Q: The target is the colanic acid biosynthesis acetyltransferase WcaF from Zunongwangia, and the binder is a 63-residue minibinder. All structures and outcomes discussed here are computed, from a model's view of the interface, and none is measured.
Target sequence: MKIASSNTNFNSRVRLEGFNPSKGLSRGASKFKEISWYIIKVVFFLSAIPYPTNFKIFLLRLFGAEVGKNITLKPRVNIHFPWKLKIGNNVWIGEESFLLNFEELTIGNNVCVSQRVFLCGGNHNFKDPTMPYRNGPISLRDGCWVGACCFIGPGVCVGEDTVLTVGSIVTSSVGPNLVYRKGNSDLMRVRWI
Starting binder sequence: HDDDDRSDADDSEEEEVIKILLRAILKAFRRGGGSSGSLFQDVLSALSDNPKLRQAFLRALKE

The predicted pose of the binder on its target:
Amino acid sequence: MKIASSNTNFNSRVRLEGFNPSKGLSRGASKFKEISWYIIKVVFFLSAIPYPTNFKIFLLRLFGAEVGKNITLKPRVNIHFPWKLKIGNNVWIGEESFLLNFEELTIGNNVCVSQRVFLCGGNHNFKDPTMPYRNGPISLRDGCWVGACCFIGPGVCVGEDTVLTVGSIVTSSVGPNLVYRKGNSDLMRVRWI
Amino acid sequence: HDDDDRSDADDSEEEEVIKILLRAILKAFRRGGGSSGSLFQDVLSALSDNPKLRQAFLRALKE
């Protein structure tokens, strides 16, 4: 057995100067709109000041988001691309959640997103030395509840009325009417009896 | 007719509203860096001064 002796093999595999940020990511807006959104976001969304939700929803819609009625949007919620965001009715989004929606993020009706949730629509193919984007949409179906500190990866759909318990790491889609336990989809239980 | 022309017109109206908001923010920072708590009041003043911004905001309040 020959151990590849070499830092050389490991180091020669990663070539970040070959990364193309224009491939695999469509930003979906003009530079003016992106820069403007960044300023607005820093001032009104990332502040600890609890600006009125209706004002923040107006700002989201101005920047292209589709947003329903009866929304609660807590302070320090970070939204990456409002023009790729769809939110239904009766939705709660808790403090310090990060909606990194490189691709479409759809939140249905009667959904609760708790505090410090990371909806991560971005990834990289780490097997390719140039680390190209491997992004995907995220869908939270009607009635689901995303527990505090959950991570939801790109391409994931969380089924209707499913609960993701606190701190869950969800990298594959989850069916409806389940209680998903932290880090292992095989430990799911039926939510309603 | 060209969808680009329609998109440009719609973008221009959105850009105008966005520019009004950005100017209100800049004005608040020039007055005292916004630390006096006047930032939101300056944005509200911009709402009263511009019919397009006010109308857009009132539509949002219908929720």
The first design makes two substitutions in the binder, A56R+E63S. A56 sits on helix 3 and E63 is the last residue of the chain. How does it compare with the starting design?

A: It is about as likely to bind as the parent, by the model, so the starting design stays the parent. In the parent, the binder's A56 rests against the target's F58, while E63 lies along the target's R61 and K69 and forms a salt bridge with R61. In the new design R56 only grazes the target's L62, and S63 makes light contact with N54 and R61. Serine has no charge to offer R61, so that salt bridge is gone. The level result suggests it is not essential, though a gain from one substitution could be hiding a loss from the other.

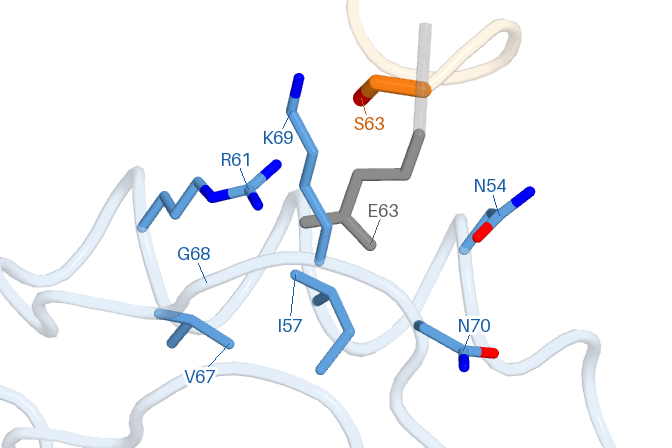
Close-up of E63S, with the old side chain in gray, the new one in orange and target residues including N54, R61 and K69 in blue. These views use one predicted model apiece and draw its polar contacts as dashes; some don't hold up in repeat predictions, and the text doesn't count them.

Q: Next is L22F+L53V. L22 is on the binder's helix 1 and L53 on its helix 3. What happens?

A: Predicted affinity falls a long way, and neither substitution is kept. In the parent, the binder's L22 sits among the target's F32, S36, I39 and I40, and L53 touches the target's F58. The model can't place the new design reliably, so its contacts can't be compared. Phenylalanine is bulkier than leucine and valine is smaller, so a poorer fit at either position is a plausible cause, but the pair doesn't show which one matters.

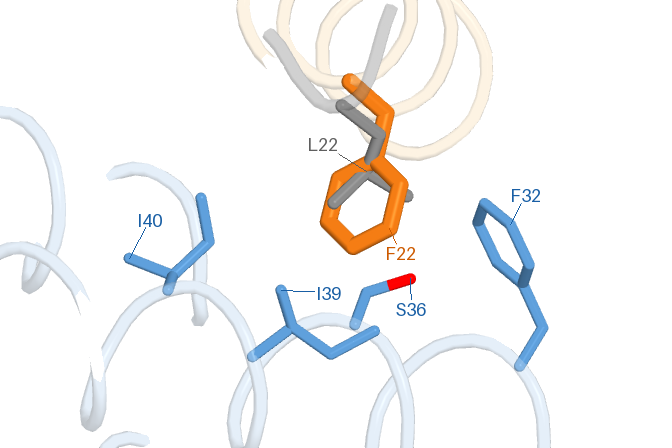
Close-up of L22F, with the target's F32, S36, I39 and I40 drawn.

Q: E15L comes alone. E15 is on helix 1 of the binder, near the target's F32. Does swapping its charge for a greasy side chain change anything?

A: Hardly at all: the modelled interface is neither improved nor worsened to any real degree, and the parent keeps E15. Glutamate lies against the target's F32 before the substitution, and leucine does the same after it. Since the contact is unchanged, the charge at this position probably counts for little here.

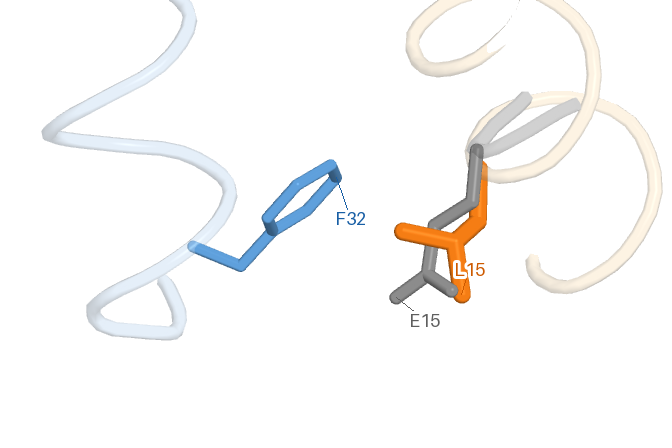
Close-up of E15L beside the target's F32.

Q: Then A60L, also alone, near the end of the binder's helix 3. What does the larger side chain do?

A: This design is a better predicted binder than the parent and replaces it. A60 touches only the target's F58. L60 keeps that contact and adds the target's R61 and L62, and the backbone at position 60 now hydrogen-bonds to R61. With no other substitution present, the gain belongs to A60L. The likely reason is size, as leucine offers more nonpolar surface to F58 and L62 than alanine can.

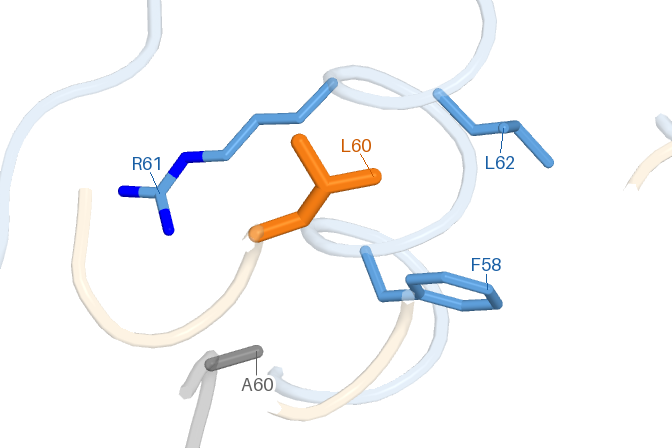
Close-up of A60L, with the old binder laid onto the new pose and the target's F58, R61 and L62 drawn.

Q: With L60 in place, the next design is L53D+E63M. L53 lightly touches the target's F58, and E63 rests on the target's R61. Is this pair tolerated?

A: No, it is a far poorer predicted binder, and the parent stands. D53 has no steady contact with the target. M63 keeps a link to the target's R61, now a hydrogen bond from the binder's backbone. Elsewhere, the binder's E14 gives up its salt bridge with the target's K33 and leans on L62 instead, and L60 no longer lies against R61. A charged aspartate is a poor match for the nonpolar F58, which may explain much of the drop, but the two substitutions were not separated.

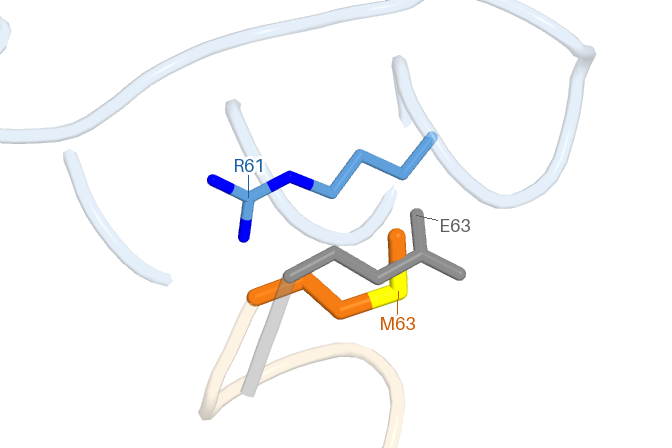
Close-up of E63M, with the target's R61 drawn.

Q: L22M+E63Q returns to two positions already tried. Here L22 touches the target's S36, I39 and I40, and E63 touches R61. What does the model say?

A: It outperforms the parent in silico, and both substitutions carry forward. M22 covers the same three target residues as L22 did. Q63 still lies against the target's R61 and gains a hydrogen bond to it from its backbone. Two contacts appear elsewhere: the binder's E15 hydrogen-bonds to the target's S30, and L47 meets F58. One is lost, between the binder's I25 and the target's F44. Methionine is nonpolar like leucine, which fits its being accepted at 22, but the gain can't be assigned to either substitution.

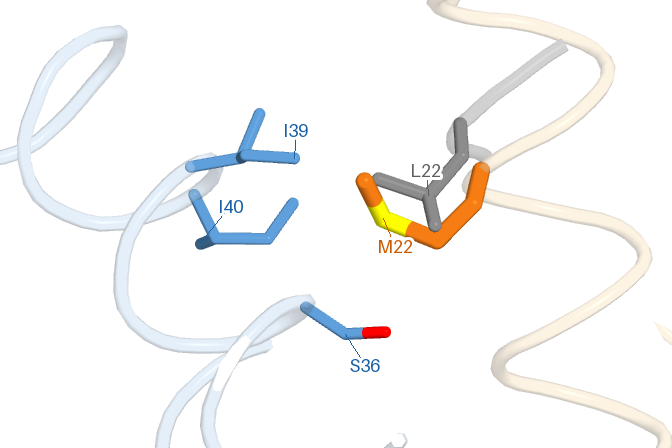
Close-up of L22M, with the target's S36, I39 and I40 drawn.

Q: S36M+F57L follows. The binder's S36, on helix 2, only brushes the target's I49 and Y51, while F57, on helix 3, sits against F58. How does the pair fare?

A: Badly: the model rates it far less likely to bind, and the parent is unchanged. Yet M36 makes a fuller contact with the target's I49, and L57 still reaches F58, so the contacts don't explain the size of the drop. One possibility is that F58 is better served by an aromatic partner than by leucine, but F57L was not tested by itself.

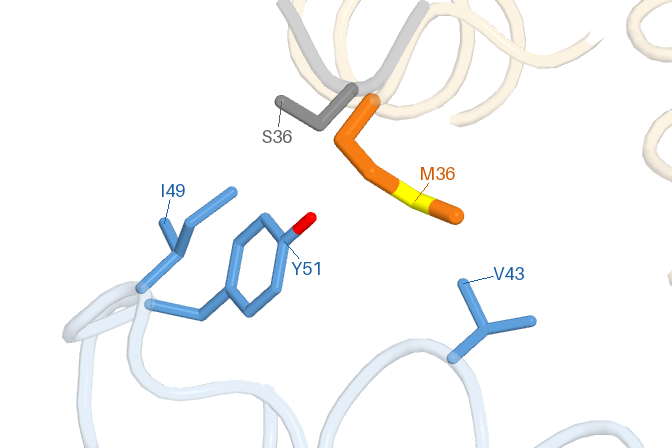
Close-up of S36M, with the target's V43, I49 and Y51 drawn.

Q: Now M22K+Q63Y. The first puts a positive charge where M22 meets the target's S36, I39 and I40. The second puts an aromatic ring where Q63 meets R61. What is the outcome?

A: Predicted affinity drops sharply, and M22 and Q63 stay. The model finds no dependable arrangement for the new design, so there are no new contacts to read. A likely contributor is lysine's charge, which is costly to bury beside the target's two isoleucines. Q63Y may also play a part.

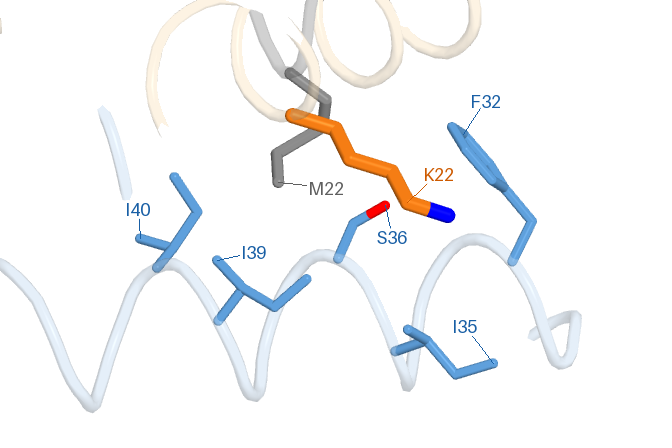
Close-up of M22K, with the variant laid onto the earlier design's pose and the target's F32, I35, S36, I39 and I40 drawn.

Q: M22H+F40V changes position 22 again, this time with F40 on helix 2, which sits among the target's Y51, P52 and F55. Does histidine do any better?

A: The modelled interface deteriorates greatly, so this design is dropped too. Again the placement is too uncertain for contacts to be compared. Histidine is more polar than methionine, and valine is much smaller than phenylalanine and has no ring to set against Y51 and F55. Either could be harmful, and the pair doesn't say which is.

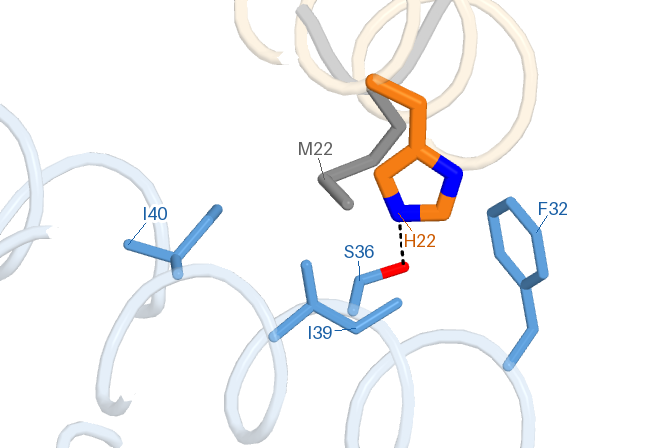
Close-up of M22H, with the target's F32, S36, I39 and I40 drawn.

Q: E14A+L47I removes a charge from helix 1, where E14 forms a salt bridge with the target's K33, and reshapes L47 on helix 2, which touches F55 and F58. What follows?

A: It is a better predicted binder than its parent and becomes the new one. The contacts alone would not suggest this. A14 loses the salt bridge and only skims the target's L62, I47 touches F55 and F58 more lightly than L47 did, and the binder's L21 loses its hold on I40. So the gain is unexplained, and it belongs to the pair. It does indicate that the salt bridge to K33 can be given up.

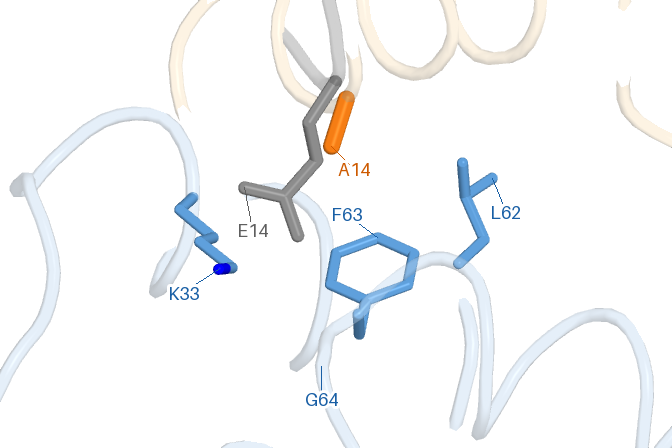
Close-up of E14A, with the target's K33, L62, F63 and G64 drawn.

Q: S36L now comes alone, at the helix 2 position where the binder's S36 lies against the target's I49. Does leucine help?

A: It makes no real difference to the prediction, and the parent keeps S36. L36 has no steady contact with the target, even though a nonpolar side chain might be expected to suit I49. This part of the binder probably contributes little.

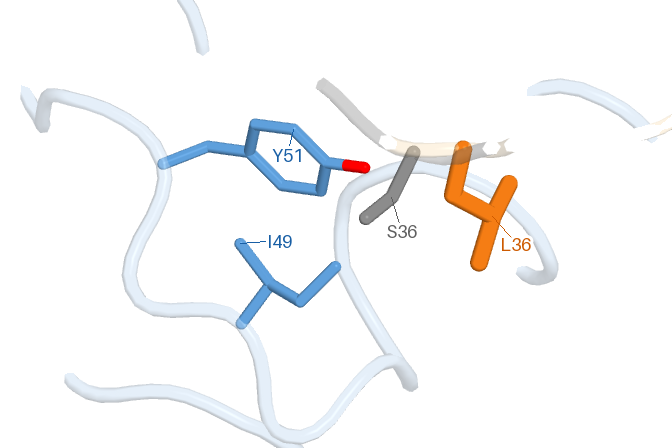
Close-up of S36L, with the target's I49 and Y51 drawn.

Q: L26F+A56L enlarges two side chains. L26, on helix 1, has no steady contact with the target, and A56, on helix 3, lightly touches F58. Is the extra bulk useful?

A: On the contrary, the design underperforms its parent by a wide margin and is set aside. F26 does reach the target's I39, and the binder's L44 gains F55. L56 shifts from F58 to a slight touch on L62, and E15 loses its hydrogen bond to the target's S30. The new nonpolar contacts don't account for so large a fall. The added bulk may disturb the binder's own packing, but that is only a guess.

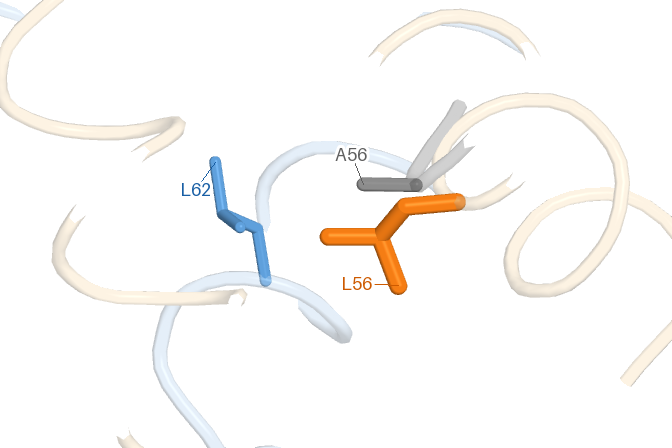
Close-up of A56L, with the target's L62 drawn.

Q: G37P sits at the start of the binder's helix 2, away from the target. Does it matter?

A: Not noticeably: predicted affinity holds level, and G37 stays in the parent. Neither glycine nor proline has a steady contact with the target here, which is consistent with the flat result.

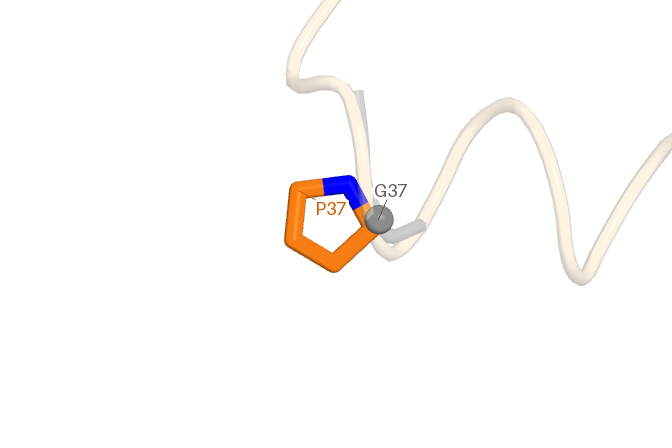
Close-up of G37P, where no target residue is close enough to be drawn.

Q: L21I is a small change on helix 1, where the binder's L21 lightly touches the target's I40, L59 and L62. Can such similar side chains be exchanged?

A: Not according to the model, which makes this a far poorer predicted binder, so L21 remains. I21 actually sits more firmly on the target's I40, but light contact with L59 and L62 is gone, as is the hydrogen bond between the binder's E15 and S30. Those losses look too small to explain the result. As the only substitution, though, L21I is responsible for it, and the different shape of isoleucine may be the reason.

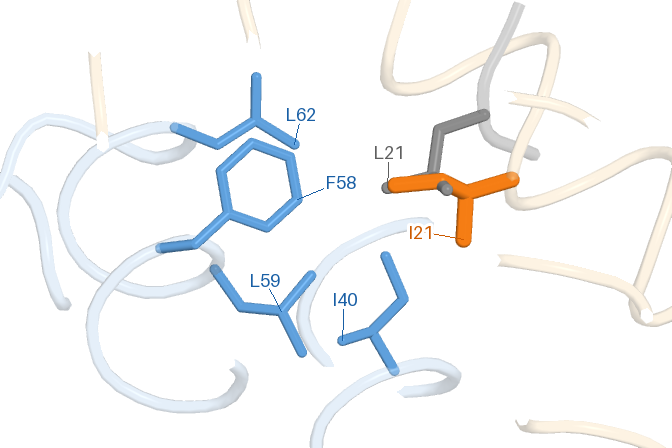
Close-up of L21I, with the target's I40, F58, L59 and L62 drawn.

Q: H1S+S36L pairs the binder's first residue, which has no steady contact with the target, with a leucine at position 36 once more. Where does it land?

A: Level with the parent, by the model, so neither substitution is adopted. S1 is as free of the target as H1 was. L36 lies against the target's I49 this time, just as S36 does, so the two side chains seem interchangeable here.

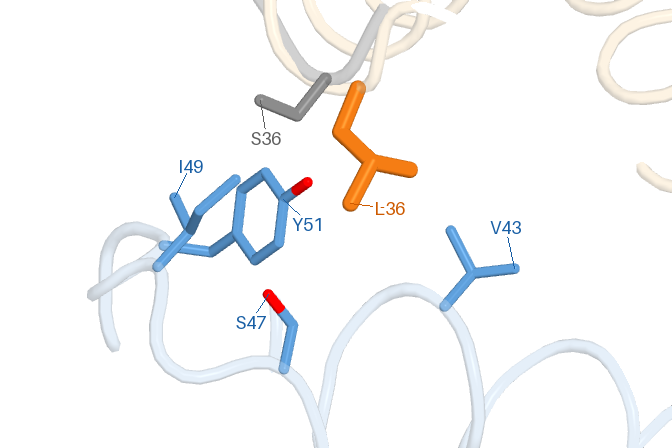
Close-up of S36L, with the target's V43, S47, I49 and Y51 drawn.

Q: Which design is the overall best, then?

A: It is the one made by E14A+L47I, which also carries A60L, L22M and E63Q. It is predicted to be a far better binder than the starting design.
Final binder sequence: HDDDDRSDADDSEAEEVIKILMRAILKAFRRGGGSSGSLFQDVLSAISDNPKLRQAFLRLLKQ

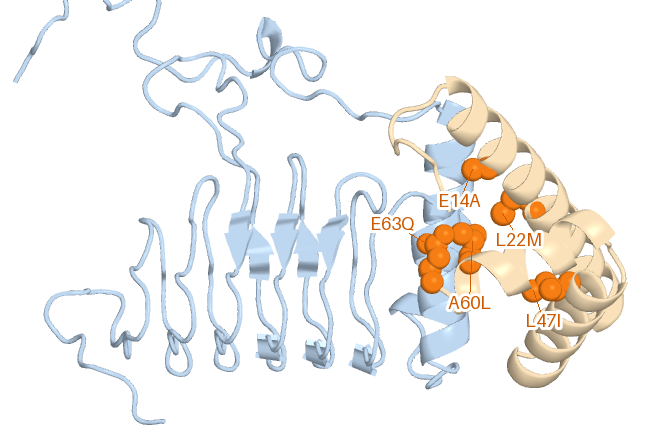
The whole final complex, with the target in pale blue, the binder in pale orange and the side chains that differ from the start shown as orange spheres.

Q: What does this target want from a binder?

A: The predictions favor a largely nonpolar surface set against the target's own greasy helices. On the binder's helix 1, position 22 faces the target's S36, I39 and I40 and suits leucine or methionine. Designs with phenylalanine, lysine or histidine there all fall sharply, though each carried a second substitution. Position 21 should stay leucine, since isoleucine alone is costly.

On helix 3, leucine at 60 is the clearest gain, reaching the target's F58, R61 and L62. Keeping F57 against F58, F40 among Y51, P52 and F55, and a nonpolar residue at 53 looks prudent, although those positions were only changed in pairs. At position 63, glutamine beside R61 appears in a successful pair, and the original salt bridge there seems dispensable.

The salt bridge from E14 to K33 can also go, at least alongside L47I. Positions 15, 36 and 37 tolerate the single substitutions tried, so they offer little to gain. What to avoid is charge or poorly fitting bulk in the nonpolar contacts, and the assumption that more contacts mean a better prediction: L26F+A56L adds some and still does far worse.